# Minibinder mutations against spectinomycin 9-adenylyltransferase

The target is spectinomycin 9-adenylyltransferase from Campylobacter jejuni.

Target sequence: MNINEFPQQVNQVISIAETILQGQILGIYLYGSATMNGLRPDSDIDILIITKQELSNSIRADLTKQLLKISGSVGCIEKRPLEVTIINQSDIVPLQFPPKCQYMYGEWLRGEMEAGEYPQACNDPDIMILLWQARKNSITLKGAESKELIPAIPFHEIKKAIRFSLPGLISSFKGDERNVLLTLSRMWFTLVTEEITTKDVAAKWVILKLPERFPPLLTTAKEAYLGNLSDEWETVEKEAMALVEYMKKQIEELLRTE

Starting binder: MRFEDLSEEQKERLRRVFERHGFPFRILPFGFSEEDEEGQAGIRSLSKRAYRSAAEIGSEESASDAAFKLKTELRSLIREIAAEQER

Predicted complex (target, then binder):
């Protein structure tokens, strides 16, 4: 692995982690968009750290204070937003559902973190997908390879995570149309292929499977995501809802099989 | 707790919180309770939902600070509503 091929922020996260977690670190991994299509100018930096033990509150505070200094807030062009997830290995060996996460840094929590509310442990179905993705497609920045620390994840666990997330995703459709349509595309892609891909690739793949009236809507979401147009959903609300219902039914059928 | 399970007075109180903070009501999560896993996950997701929404507004206040203020008032209101339903 060549650390010099990544933004300086990756090295900064490694340094912060080594200083604060010291001998607790079993592995540090870069995953997500950095490993799929290379880092785009506006991409988040997604890092997973696996540790020997759970985190103390003082460690949570120290990590948060240091990460706040190097992570990009909304509108900052010079620094990318960080997403740093920390998992205690004994919480995932053996696997449990939903998996326990010790810590997650994200810019959507900056207000809380600056007010002294540091990320706490939680059980979250999305961590199962994170673990699966990091095991399949990650770059080892430090320590053992991810496959040595993360147990093999049976696909039915991924189906379970998708099943848990689907109702909340659908309920948030109005006002978040682009994100919901693209996330449904990724869910559908994953359920059929047992692979993970980017929002634009998943959308392109789903477009080929849709009844004729729907491809223009999903194409709009895809092109807006790529920065090629501005999307507006108010004038097509009924058709967009019909597309969501169609995709929901396809996903629910795939969740029911086998 | 889910929105459809609330009284009309409780629903209106929730709408007013979103209105006061300038957020669209549609970002209210599916479940929102401090007492079960679905509700806790909903409350956790609120910060991210509000953050995405606020990024479009372009206010003097940062998107994360605005999201934090909304979440803080909603958590207080959710506790009040939960207490009312226990009586």
């Amino acid at each position: 692995m060549n650390i010099n091929e990544f933004p300086q922020q990756v090295n900064q996260v490694i340094s912060i982690a080594e200083t604060i977690l010291q001998g607790q670190i079993l592995g540090i991994y870069l995953y997500g968009s950095a490993t799929m299509n290379g880092l785009r100018p506006d991409s988040d930096i997604d890092i997973l750290i696996i540790t020997k033990q759970e985190l103390s509150n003082s460690i949570r505070a120290d990590l948060t204070k240091q990460l706040l200094k190097i992570s990009g807030s909304v509108g900052c062009i010079e620094k990318r937003p960080l997403e740093v997830t920390i998992i205690n290995q004994s919480d995932i060996v053996p696997l449990q559902f939903p998996p326990k996460c010790q810590y997650m840094y994200g810019e959507w929590l900056r207000g809380e973190m600056e007010a002294g509310e540091y990320p706490q442990a939680c059980n979250d179905p999305d961590i199962m997908i994170l673990l699966w993705q990091a095991r399949k497609n990650s770059i080892t920045l430090k320590g053992a390879e991810s496959k040595e620390l993360i147990p093999a994840i049976p696909f039915h666990e991924i189906k379970k995570a998708i099943r848990f997330s689907l109702p909340g995703l659908i309920s948030s459709f109005k006002g978040d149309e682009r994100n919901v349509l693209l996330t449904l595309s990724r869910m559908w892609f994953t359920l059929v292929t047992e692979e993970i891909t980017t929002k634009d690739v998943a959308a392109k793949w789903v477009i080929l499977k849709l009844p004729e009236r729907f491809p223009p809507l999903l194409t709009t979401a895809k092109e807006a995501y790529l920065g090629n147009l501005s999307d507006e959903w108010e004038t097509v609300e009924k058709e967009a809802m019909a597309l969501v219902e169609y995709m929901k039914k396809q996903i629910e059928e795939l969740l029911r099989t086998e | 707790m889910r929105f459809e399970d609330l009284s009309e007075e409780q629903k209106e109180r929730l709408r007013r919180v979103f209105e006061r903070h300038g957020f669209p009501f549609r970002i209210l999560p599916f479940g929102f309770s401090e007492e079960d896993e679905e509700g806790q996950a909903g409350i956790r997701s609120l910060s991210k939902r509000a953050y995405r929404s606020a990024a479009e507004i372009g206010s003097e206040e940062s998107a994360s600070d605005a999201a934090f203020k909304l979440k803080t008032e909603l958590r207080s209101l959710i506790r009040e509503i939960a207490a009312e339903q226990e009586r």

All structures and binding effects described here are computed, and none has been measured.

## F68N

Problem: What happens when F68N puts a small amide in place of an aromatic ring on the binder's helix 3?

Solution: The candidate is predicted to bind worse, so the starting design remains the parent. F68 lies against target G111, E112 and A115, whereas with N68 the model cannot place the binder reliably. A broad, nonpolar ring probably covers this patch better than an amide can.

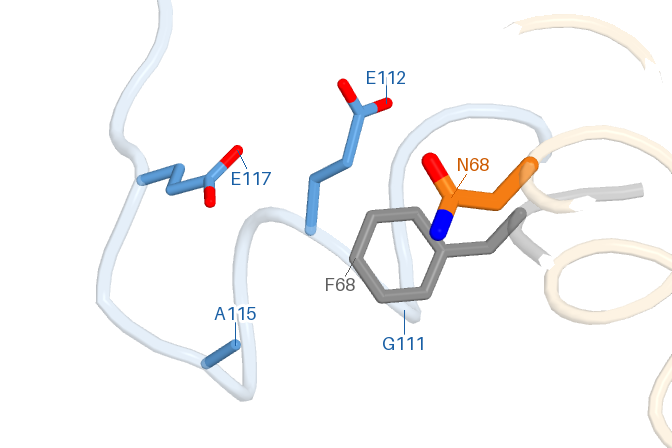
F68N near target G111, E112, A115 and E117, with the old side chain gray, the new one orange and target residues blue. Each close-up shows one of several predicted models, with close polar atoms joined by dashes; a bond that most other predictions lack is treated as absent in the text.

## R26S

Problem: How does R26S, which shortens a binder loop residue and removes its charge, affect binding?

Solution: It is computed to be strongly favorable and is carried forward. R26 rests against target K174 and G175. S26 still touches K174 and hydrogen bonds to its backbone, while binder K71 gains packing against target E112. The small side chain may let the two loops fit more closely.

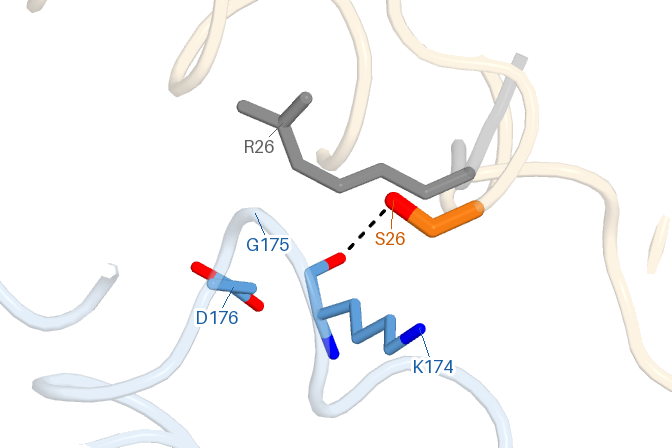
R26S beside target K174, G175 and D176.

## K48A

Problem: What follows when K48A trims a helix 2 side chain to a methyl group?

Solution: The candidate is predicted to bind more weakly than the parent, and K48 stays. Both residues touch target W108, but lysine's long, flexible chain can presumably cover more of the indole ring. Binder K71 also loses its packing against target E112.

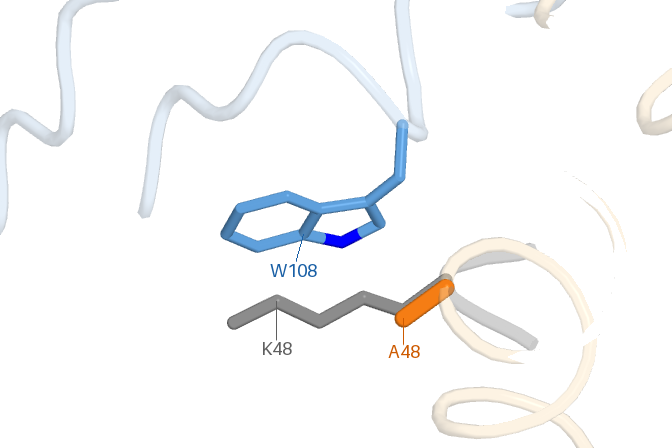
K48A next to target W108.

## R75H

Problem: How does histidine compare with arginine in R75H, on helix 3?

Solution: By the model, this candidate is less likely to bind, and it is set aside. R75 forms a salt bridge with target E117, while the shorter, mostly neutral histidine finds no lasting partner. Other losses include the hydrogen bond from binder S47 to target E112.

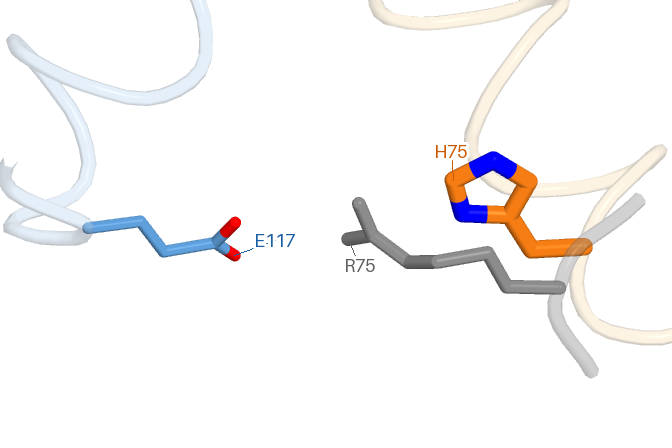
R75H with target E117.

## A63P

Problem: What does A63P do by placing a proline in helix 3?

Solution: The candidate is predicted to bind more tightly and becomes the parent, now carrying R26S/A63P. Neither residue holds a steady contact here, so the effect may be indirect, perhaps through a more constrained backbone. Elsewhere, binder R52 gains packing against target N179 while binder F30 leaves target P167 and G168, a mixed picture that gives no clear explanation.

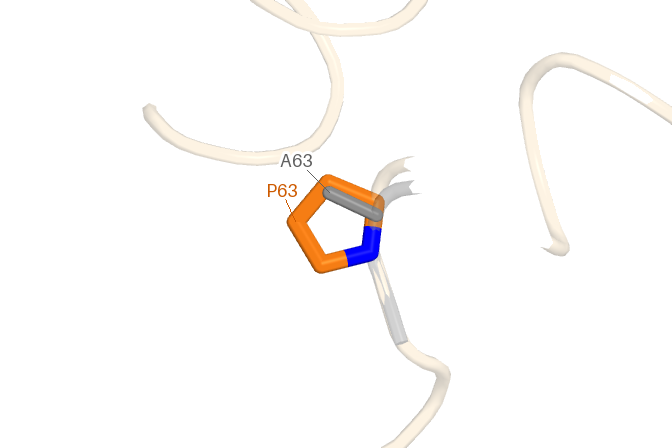
A63P, with no target residue near enough to draw.

## A67V

Problem: How does the branched side chain introduced by A67V fare in helix 3?

Solution: The mutation is computed to be unfavorable and is dropped. A67 has no regular target contact, and V67 only grazes target W108. Binder R44 gains a salt bridge to target D124, but binder S47 loses its hydrogen bond to target E112. Valine's lower helix propensity may contribute.

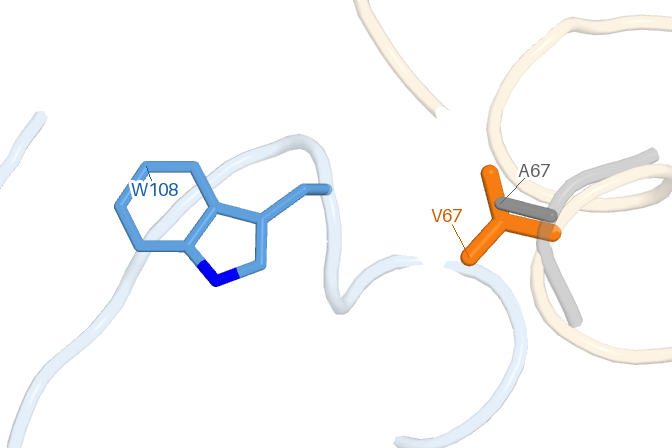
A67V near target W108.

## S26T

Problem: What difference does the extra methyl group of S26T make in the binder's loop?

Solution: The candidate is predicted to bind far worse, so S26 stays. Both residues touch target K174 and hydrogen bond to its backbone, so these contacts do not explain the gap. Branching might shift the binder, which would fit the loss of a salt bridge between binder E56 and target R178.

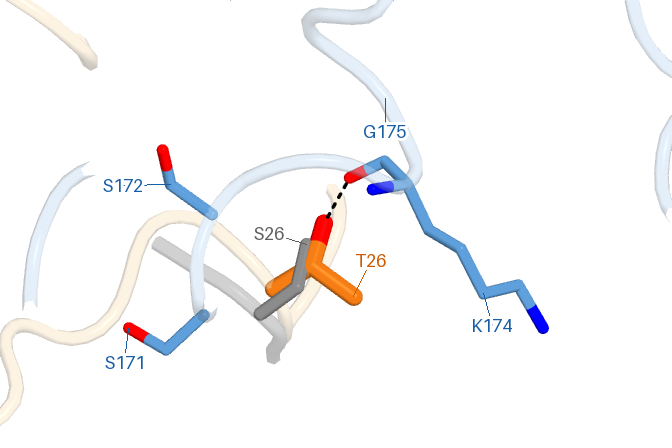
S26T alongside target S171, S172, K174 and G175.

## E37D

Problem: What is the effect of E37D, which shortens an acidic side chain on helix 2?

Solution: Predicted binding is essentially unchanged, and the parent keeps E37. E37 only brushes target N123, while D37 sits against target P98. That contact and some added packing elsewhere bring no evident advantage.

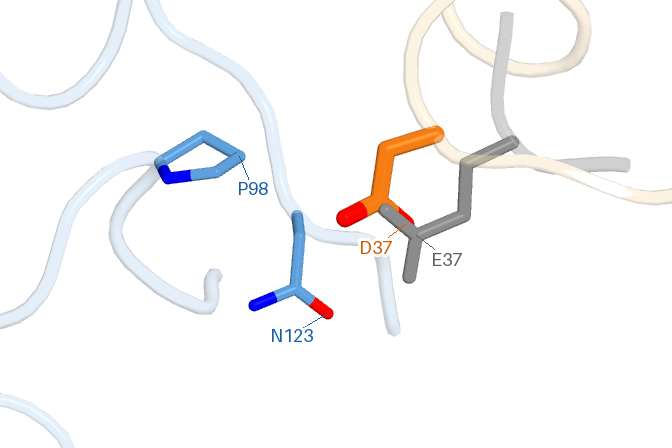
E37D with target P98 and N123.

## S64E

Problem: How does the binder respond when S64E adds length and negative charge on helix 3?

Solution: It is far less likely to bind, by the model, and S64 is retained. Serine lies against target R110, but the glutamate candidate has no dependable predicted arrangement. Although glutamate could in principle pair with arginine, it may be too large here or be repelled by nearby target E107.

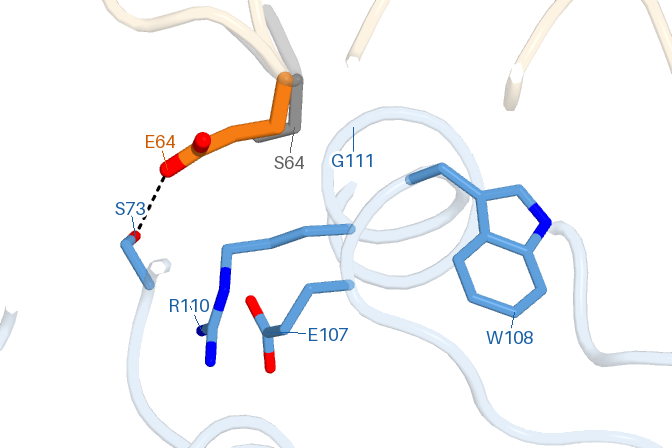
S64E amid target S73, E107, W108, R110 and G111.

## K71I

Problem: What happens when K71I trades a charge on helix 3 for a hydrophobic side chain?

Solution: The candidate is predicted to bind much more weakly and is not kept. K71 both lies along target E112 and forms a salt bridge with it. I71 makes only glancing contact and cannot pair with the carboxylate, which probably accounts for much of the loss.

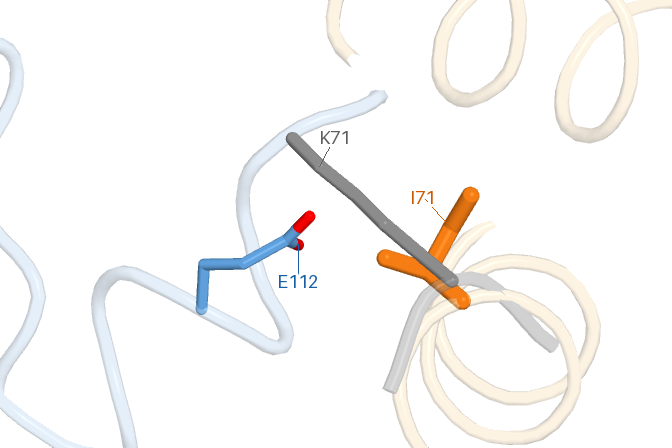
K71I beside target E112.

## R52M

Problem: How does R52M, which puts a long but neutral side chain on helix 2, compare with the parent?

Solution: The mutation is computed to be unfavorable, so R52 remains. Arginine forms a salt bridge with target D176 and leans on target N179, and methionine maintains neither contact. Binder R49 also loses packing against target S172. Length alone seems insufficient for this polar site.

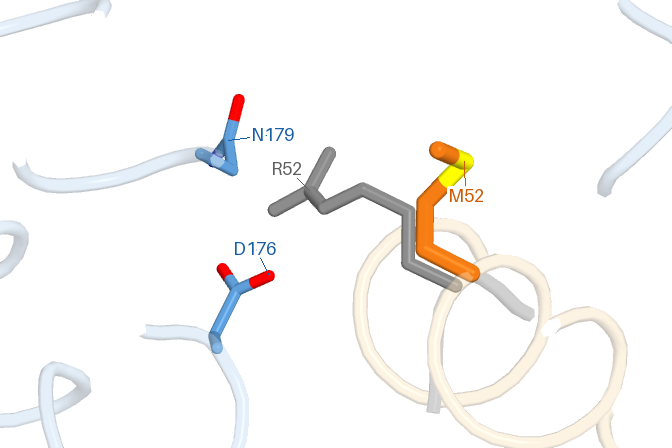
R52M near target D176 and N179.

## K71E

Problem: What does reversing a charge on helix 3 with K71E do?

Solution: This candidate is predicted to bind far worse, leaving the parent unchanged. K71 pairs with target E112, whereas E71 yields no trustworthy complex to inspect. Repulsion between the acids is plausible, though K71I suggests that simply losing the lysine is already costly.

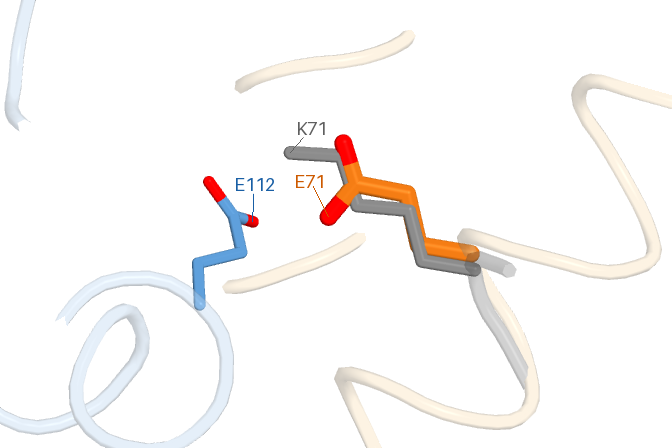
K71E with target E112.

## S53I

Problem: How does S53I, from small and polar to bulky and nonpolar, play out on helix 2?

Solution: The candidate is predicted to bind better, and the parent becomes R26S/S53I/A63P. S53 has no consistent partner, while I53 reaches target D176 and rests against it. Binder S26 gains packing with target S172, and binder F30 with target P167 and S171. The added packing apparently outweighs hydrogen bonds lost by binder S47 and R49.

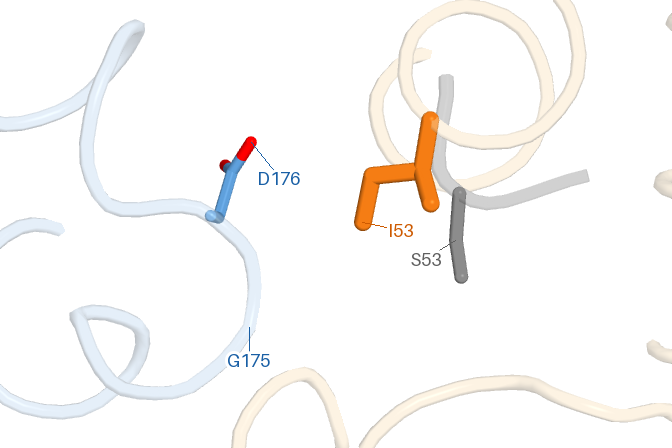
S53I beside target G175 and D176.

## R52Q

Problem: What results when R52Q places a neutral, polar amide on helix 2?

Solution: The mutation is computed to be strongly unfavorable and is discarded. In this parent, R52 forms a salt bridge with target D176 and both touches and hydrogen bonds to target N179. Q52 merely skims N179. Together with R52M, this suggests the site needs arginine's combination of charge and reach.

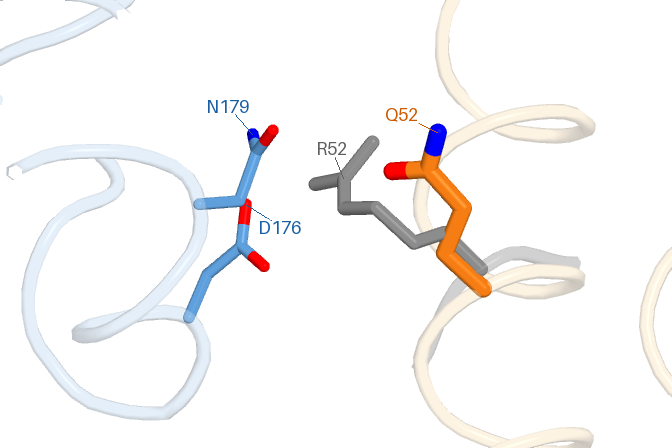
R52Q with target D176 and N179.

## K48F

Problem: How does an aromatic ring fare on helix 2 in K48F?

Solution: The candidate is predicted to bind much more weakly, and K48 is kept. Like lysine, F48 contacts target W108, but binder S26 and F30 lose packing, and binder R44 loses its hydrogen bond to the backbone of target N123. With alanine also unfavorable, the site may prefer a flexible, positive chain beside the indole.

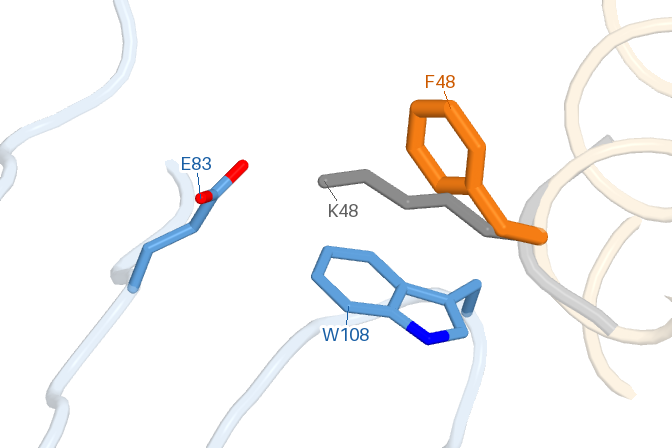
K48F near target E83 and W108.

## R26S/S53I/A63P

The best design overall carries R26S/S53I/A63P. It is predicted to bind far better than the starting binder, and its interface is modelled with confidence.

Final binder: MRFEDLSEEQKERLRRVFERHGFPFSILPFGFSEEDEEGQAGIRSLSKRAYRIAAEIGSEESPSDAAFKLKTELRSLIREIAAEQER

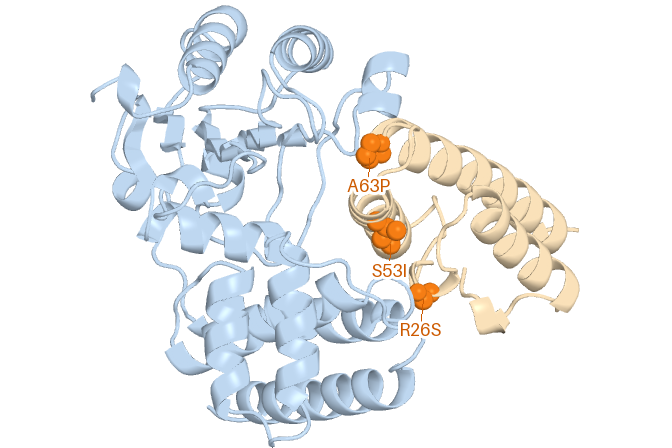
The final complex, with the target pale blue, the binder pale orange and the side chains changed by R26S/S53I/A63P as orange spheres.

Against this target, the predictions favor long, positive side chains facing its acids: binder R52 with target D176, binder K71 with target E112, and binder R75 with target E117. For packing, they favor lysine at binder position 48 against target W108, an aromatic ring at 68 over target G111 and E112, and isoleucine at 53 against target D176. They also prefer a small serine at binder position 26, bonding to the target's backbone, and proline at 63, which touches target V74 in the final complex.

The predictions argue against neutralizing or reversing those positive charges, replacing binder F68 with a small amide, introducing a branched side chain at 26 or 67, or putting a larger, acidic residue at 64.